Designing a minibinder against a bacterial DUF2202 domain-containing protein

The target is a DUF2202 domain-containing protein from bacteria.

Target sequence: MLQDYQIKTLMLVYELEKTIGDIYAVFAERFPEHKTLWNTLAKEEQEHAEAVRQLYRLTYEKQVLFDEGSIKTEAVQSIVDYLKRTYDAAKRGKFTAAQAVSITYDTEKSLIEKNIFKHFKVAPQLAETLQYLQDGSQHHIRLAKKELEKIQRAHGKPKG

Starting minibinder sequence: MDEIDIMDELYDAADEALEELEENGGSNGESARKAMKKAKDKALKKVDDPFDRARVIGIFQLYRALVLLLEPQ

Predicted starting complex, target first:
């Protein structure tokens, strides 16, 4: 049986994944010249959010224990708050395309998802879902970095 | 050093601090926070653009949340 703080943490992790995807969807809409990057990232973050919902549902039904010492709701809430501030700024049009790519790189390079999911403990029947979540962001870093370097060259910044 | 290299140095230092914290079972959070603050201050000495400075500060805050995540309850 999941405890109340474990349920709250899983719901916040879902919110975290959804908010990242929502940021990327806004960037795709505002900057069509980069929409392939952000449509790809937004789709995959939505798939991560759905995987967290499935993890919650199956954990609830199977009574799989969640490691109480690995996840603090206050930490997850703080990350969600940062992402929501970024989302609000993106919706208000506060960023140029170059700034949006920089934010994307920061978000992916900080490895938020890896650092959250590497401490989850689940029953063996959920191991594939957890592995998917743990592995899901590495290529995002490469995609974002390549796009950032492309923008820097286009703006005449050949240093290096 | 360009912006990407400066931010990568910040990330590398912060990731190293998290790895050391994890290896110690979460028992050295103050040391990790001090290492991250040092890396943030170093990056801020090299970055003048207000947006890029806000990035450095935001990343520092994000990594502090990751330290809290790893510390024992």
């Amino acid at each position: 049986m999941l405890q109340d703080y474990q349920i709250k943490t899983l719901m916040l992790v879902y919110e975290l994944e959804k908010t990242i995807g929502d940021i990327y969807a806004v960037f795709a809409e505002r900057f069509p010249e980069h929409k392939t990057l952000w449509n790809t990232l937004a789709k995959e973050e939505q798939e991560h959010a759905e995987a967290v919902r499935q993890l919650y549902r199956l954990t609830y039904e199977k009574q799989v224990l969640f490691d109480e010492g690995s996840i603090k709701t206050e930490a997850v809430q703080s990350i969600v708050d940062y992402l929501k501030r970024t989302y609000d700024a993106a919706k208000r049009g506060k960023f140029t395309a170059a700034q949006a790519v920089s934010i994307t790189y920061d978000t992916e390079k900080s490895l938020i998802e890896k650092n959250i999911f590497k401490h989850f403990k689940v029953a063996p029947q959920l191991a594939e879902t957890l592995q998917y979540l743990q592995d899901g962001s590495q290529h995002h870093i490469r995609l974002a970095k390549k796009e950032l370097e492309k923008i820097q060259r286009a703006h005449g910044k050949p240093k290096g | 050093m360009d912006e990407i290299d400066i931010m990568d140095e910040l990330y590398d230092a912060a990731d190293e601090a998290l790895e050391e914290l994890e290896e110690n079972g979460g028992s050295n959070g103050e040391s990790a926070r001090k290492a991250m603050k040092k890396a943030k201050d170093k990056a801020l000495k090299k970055v003048d653009d207000p947006f890029d400075r806000a990035r450095v500060i935001g990343i520092f805050q994000l990594y502090r949340a990751l330290v809290l995540l790893l510390e024992p309850q």

All structures and binding effects described here are computed predictions, and none is an experimental observation.

1. What happens when the binder takes E22D in its first helix, L69F in its third and Q73E at its tail? The combination is predicted to be damaging, so the starting sequence remains the working design. Asp22, shorter than glutamate, loses the salt bridge to target Lys118, and Glu73 gives up a hydrogen bond to the backbone of target Ile71. Phe69 keeps leucine's hydrophobic partners and adds target Val76, while binder Asp15 loses its salt bridge to target Lys109. The lost polar links may outweigh the added packing.

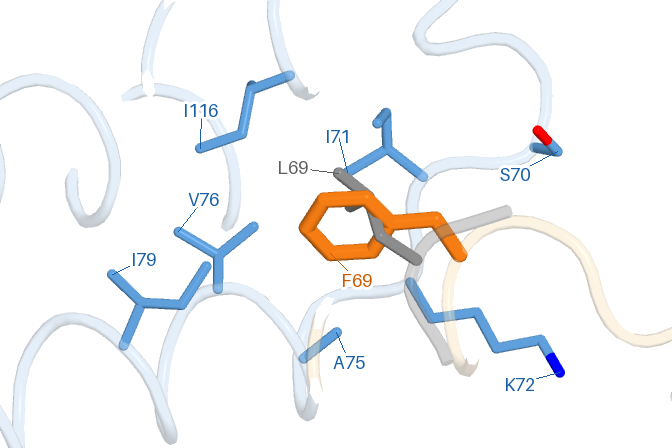
L69F near target Ile71, Ala75, Val76 and Ile116, with the old side chain gray, the new one orange and target residues blue. Only one of the repeated predictions is pictured each time, with dashes for its possible hydrogen bonds; some don't hold up in repeat predictions, and the text doesn't count them.

2. Does removing a charge near the binder's N-terminus with E3Q matter? The replacement is predicted to be tolerated, with no real gain, and is not kept. Neither glutamate nor glutamine holds a lasting contact with the target here.

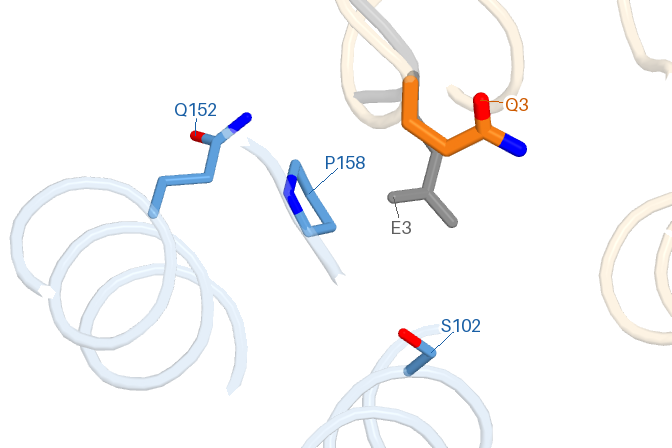
E3Q with target Ser102, Gln152 and Pro158.

3. How does the binder fare with I4H and Y11K in the first helix and Y63H in the third? Together they are predicted to be damaging, and all are dropped. His4 retains target Leu148 but loses Glu149 and Gln152. Lys11 forms a salt bridge with target Asp106, but gives up tyrosine's hydrogen bonds to that residue and its packing against target Tyr105. His63 still meets target Ser110. The first helix may need nonpolar surface more than a new charge pair, though no replacement can be blamed individually.

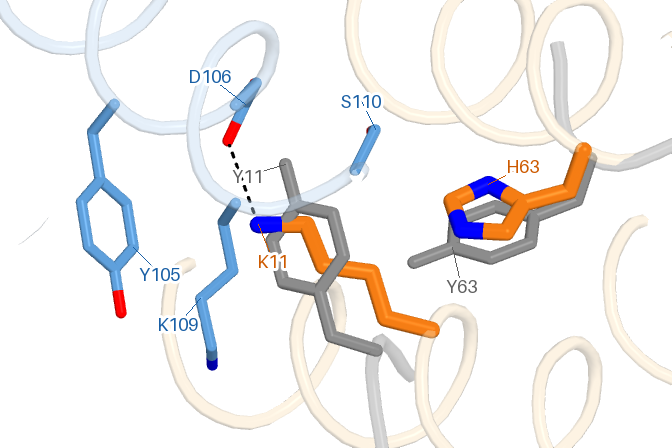
Y11K and Y63H with target Tyr105, Asp106, Lys109 and Ser110.

4. What about I4M in the first helix, with L62I and L70Y in the third? This set is predicted to be advantageous, and all three enter the working design. Leu70 only grazed target His119, whereas Tyr70 lies against target Asn115, Lys118 and His119 and hydrogen-bonds to Asn115. Flexible Met4 keeps target Leu148 and trades Glu149 and Gln152 for Tyr105. Ile62 holds target Tyr82 and Ile112 but releases Ile79, which binder Leu66 picks up, and Ser110. The wider coverage at position 70 is a plausible contributor, but the credit belongs to the set, which prevails despite losing salt bridges to target Lys109 and Lys145.

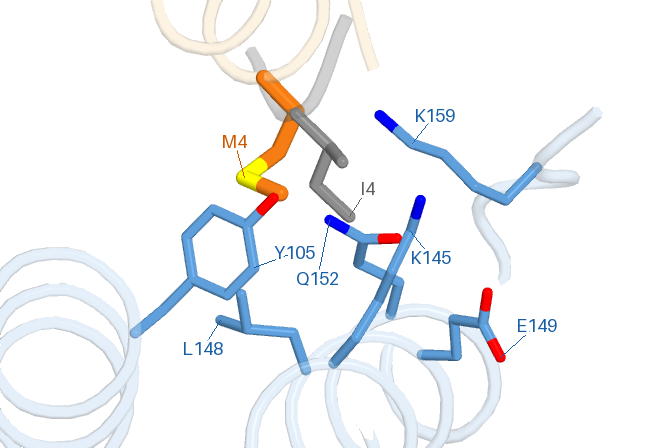
I4M with target Tyr105, Lys145, Leu148, Glu149 and Gln152.

5. How do M1Q at the N-terminus and L68E and Y70E in the third helix affect the modelled binding? They are predicted to be tolerated, leaving it about level, and are not adopted. Position 1 stays off the target. Glu68 exchanges leucine's contacts with target Glu74 and Ala75 for a backbone hydrogen bond to target Lys72. Glu70 swaps the ring's interactions for a salt bridge to target Lys118 and a hydrogen bond to His119, suggesting that this patch can also accommodate an acid.

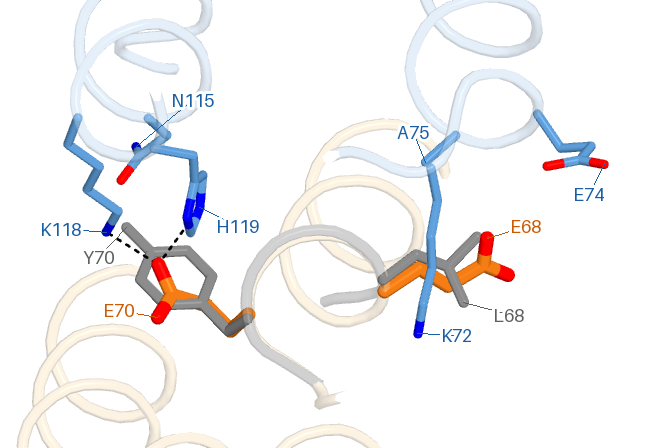
Y70E and L68E with target Lys72, Glu74, Ala75, Asn115, Lys118 and His119.

6. What does L68Q do alone, near the end of the third helix? Its predicted effect is neutral, and Leu68 stays. Glutamine still rests against target Ala75 while losing Glu74, so this position seems not to require a hydrophobic side chain.

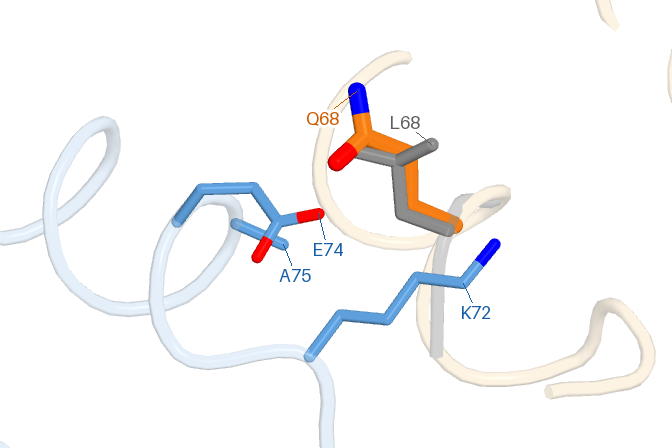
L68Q with target Lys72, Glu74 and Ala75.

7. Does lengthening an acid in the first helix with D8E make a difference? The longer side chain is predicted to be tolerated without benefit, so Asp8 remains. Both acids hydrogen-bond to target Tyr105, and the extra methylene brings no new partner.

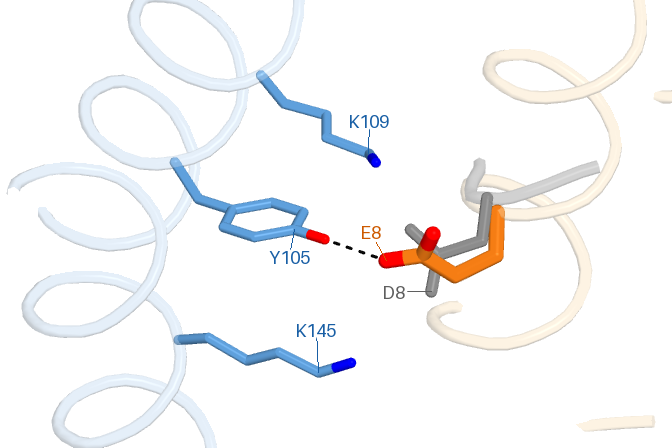
D8E with target Tyr105, Lys109 and Lys145.

8. What follows from R55S in the third helix? The replacement is predicted to be severely damaging and is discarded. Arg55 lies along target Ser102 and forms a salt bridge with Asp106; with serine, the binder can no longer be placed reliably on the target. Serine has neither the reach nor the charge of arginine, which probably explains the loss.

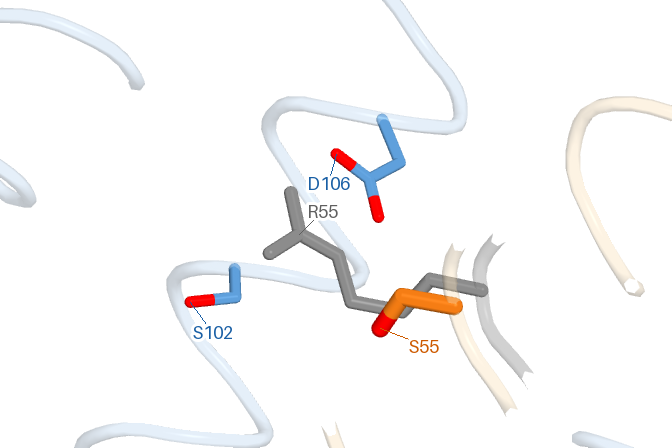
R55S with target Ser102 and Asp106.

9. And if Y11F takes the hydroxyl off a ring in the first helix? This replacement is predicted to be advantageous, and Phe11 joins the working design. The hydrogen bond to target Asp106 disappears, but the ring stays against Asp106 and Lys109 and now reaches Ser110. Binder Ile62 also gains target Ser110, and binder Leu69 gains target Ile71. Perhaps the hydroxyl's bond does not repay the cost of shedding water, or the plain ring simply seats better.

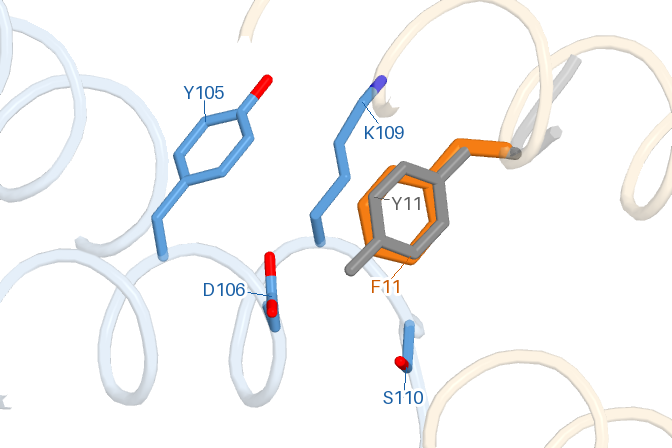
Y11F with target Tyr105, Asp106, Lys109 and Ser110.

10. Where do D15E and E22Q in the first helix, with L69V in the third, leave the design? The prediction is that they are damaging, and none is retained. Position 15 only skims the target with either acid. Gln22 reduces the salt bridge with target Lys118 to a hydrogen bond. The smaller Val69 keeps target Ile71 and gains a backbone hydrogen bond to Ser70, but loses Ala75, Asn115 and Ile116. The missing charge, the thinner packing or both could be responsible.

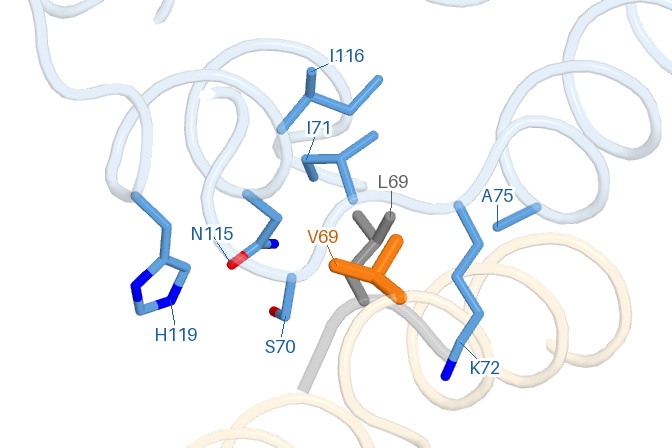
L69V with target Ser70, Ile71, Ala75, Asn115 and Ile116.

11. What comes of E22L in the first helix alongside F51Y and R55M in the third? The trio is predicted to be severely damaging and is set aside. No dependable arrangement of the complex emerges, so new contacts cannot be read. The replacements remove the charges that pair with target Lys118 and Asp106, and add a hydroxyl to the ring that sits among target Phe95, Gln99, Ser102 and Ile103. Given round 8, losing Arg55 could be enough, which leaves the other two unresolved.

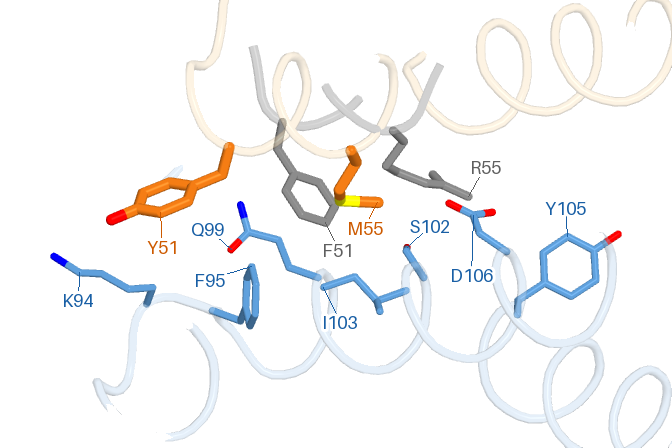
F51Y and R55M with target Phe95, Gln99, Ser102, Ile103 and Asp106.

12. How does the binder respond to D2T and E3P at its N-terminus, plus L68E in the third helix? These are predicted to be tolerated, with little net change, and the working design stands. Thr2 loses aspartate's faint touch on the target. Glu3 by now has a hydrogen bond to target Gln152 and a salt bridge to Lys157, both of which proline forfeits. Glu68 keeps target Ala75 but not the backbone bond to Lys72. These peripheral links appear to count for little.

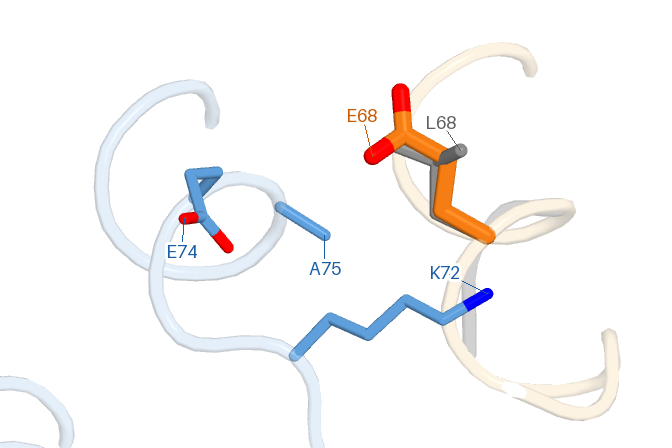
L68E with target Lys72, Glu74 and Ala75.

13. What does a larger ring, Y70W, do at the end of the third helix? Tryptophan is predicted to be tolerated but no better, so Tyr70 stays. Trp70 keeps only target His119, giving up Asn115 and Lys118. Meanwhile binder Glu22 settles against target Lys118 and binder Leu69 against target His119, which may compensate.

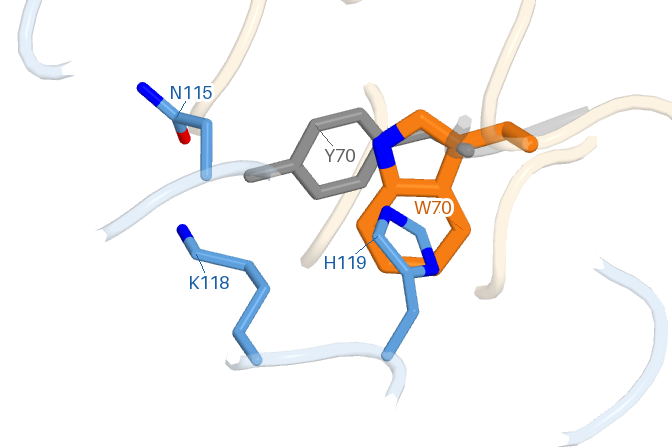
Y70W with target Asn115, Lys118 and His119.

14. How does Y63F, which removes a hydroxyl from the third helix, turn out? It is predicted to be neutral and is not carried forward. Tyr63 touches target Ser110, whereas Phe63 has no persistent partner, so that contact looks dispensable. The same chemical change evidently has different predicted effects at positions 11 and 63.

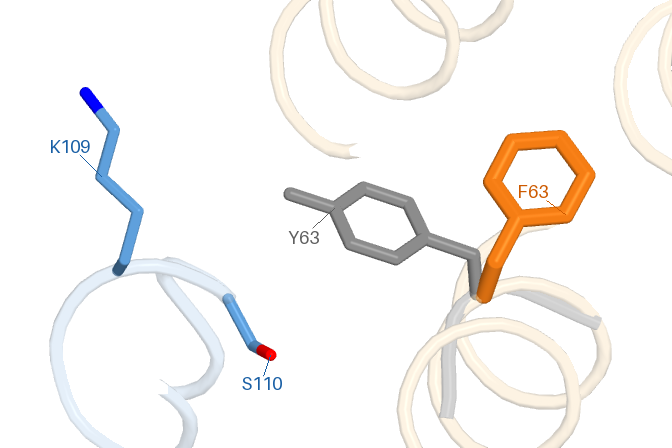
Y63F with target Lys109 and Ser110.

15. What is the effect of D2T and D5E near the N-terminus, with V47S in the loop before the third helix? All three together are predicted to be tolerated, and the working design is unchanged. Thr2 leans on target Gln152, which aspartate only brushed. Positions 5 and 47 have no stable hold on the target before or after, consistent with the level result.

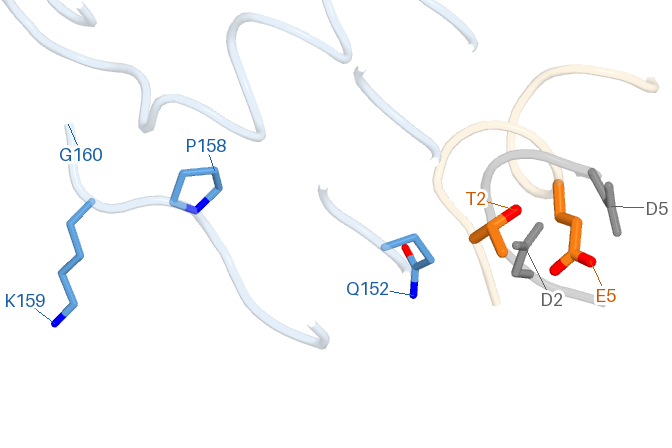
D2T and D5E with target Gln152, Pro158, Lys159 and Gly160.

16. What happens with R55V, which puts a branched, nonpolar residue in the third helix? Valine is predicted to be severely damaging, and Arg55 stays. The binder again lacks a credible placement, and valine cannot reproduce the salt bridge to target Asp106. Serine, valine and, in combination, methionine all give this result, suggesting that the position needs a long, positively charged side chain.

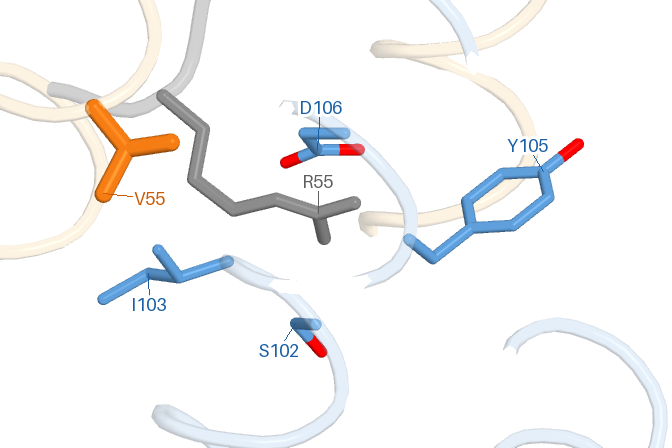
R55V with target Ser102, Ile103, Tyr105 and Asp106.

17. How do E3I in the first helix and I59V and L66F in the third play out? The set is predicted to be tolerated without advantage and is left behind. Ile3 loses the polar links to target Gln152 and Lys157, while Val59 still meets target Asp106. Phe66 adds target Ser110 and Ile112 to leucine's Ile79 and Asn115, but binder Tyr70 loses its hydrogen bond to target Asn115 and its contact with Lys118. The gains and losses may cancel.

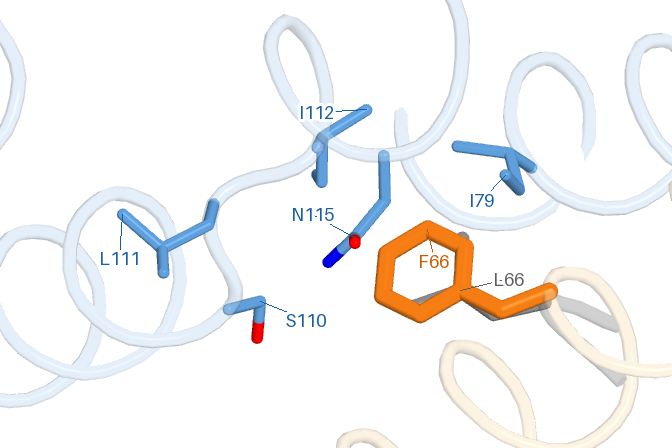
L66F with target Ile79, Ser110, Ile112 and Asn115.

18. Does trimming an N-terminal side chain with D2A change anything? The predicted result is neutral, and Asp2 is retained. Aspartate only grazes target Gln152 and Lys159, and alanine only grazes target Pro158, so there seems little to gain or lose.

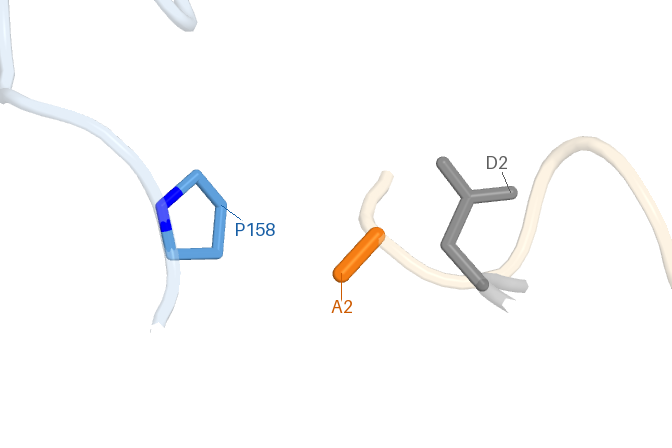
D2A with target Pro158, the old binder overlaid on the new pose.

19. What does reversing a charge in the first helix with E3K do? Lysine is predicted to be tolerated, with no appreciable shift, and is not adopted. It loses both the hydrogen bond to target Gln152 and the salt bridge to Lys157. As with proline and isoleucine, the design seems not to depend on them, perhaps because exposed charge pairs compete with water.

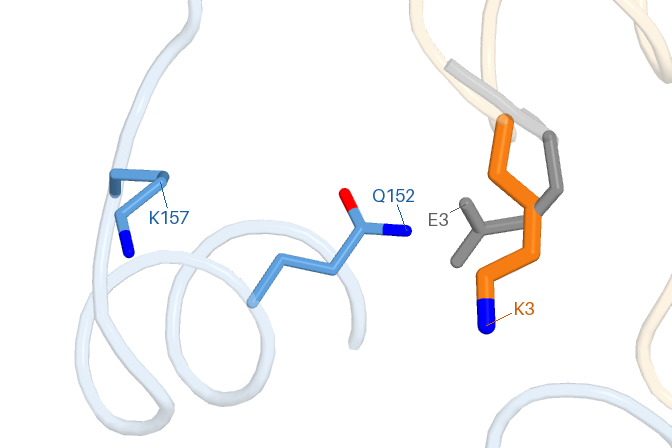
E3K with target Gln152 and Lys157.

The best design overall comes from round 9, carries I4M, Y11F, L62I and L70Y, and is predicted to bind far better than the start.

Final minibinder sequence: MDEMDIMDELFDAADEALEELEENGGSNGESARKAMKKAKDKALKKVDDPFDRARVIGIFQIYRALVLLYEPQ

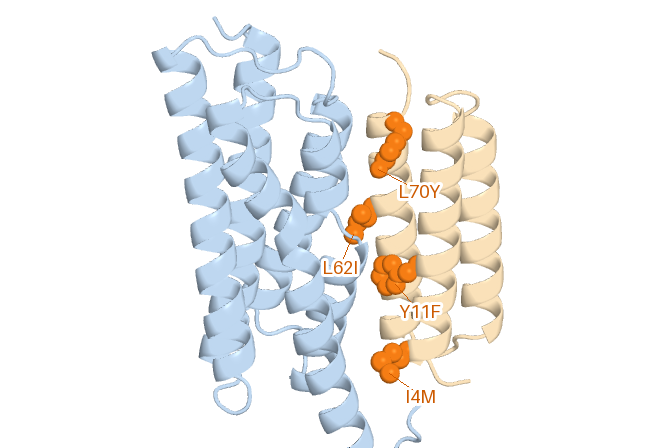
The final complex, with the target pale blue, the binder pale orange and the side chains that differ from the start as orange spheres.

What, then, does this target want from a binder? Above all, the predictions favor arginine at binder position 55, paired with target Asp106, and an aromatic ring at 11 against target Asp106, Lys109 and Ser110, with phenylalanine preferred to tyrosine. The best model also has a nonpolar stretch along the third helix: Phe51 by target Phe95 and Ile103, Ile62 by target Tyr82 and Ile112, Leu66 by target Ile79, and Leu69 by target Ile71, Ala75 and Ile116.

The predictions favor Met4, Ile62 and Tyr70 as a group, although position 70, facing target Asn115, Lys118 and His119, also accepts tryptophan or, alongside other replacements, glutamate. Either acid serves at position 8 beside target Tyr105. Glu22, paired with target Lys118, and Leu69 are prudent to keep, with the caveat that their replacements appear only in damaging combinations.

Binder positions 1, 2, 3, 5, 47 and 68 look permissive, and 63 accepts phenylalanine, but none yields a predicted gain. The predictions argue most strongly against a short or uncharged residue at 55, and more tentatively against putting histidine at 4 and lysine at 11 in place of residues with more nonpolar surface.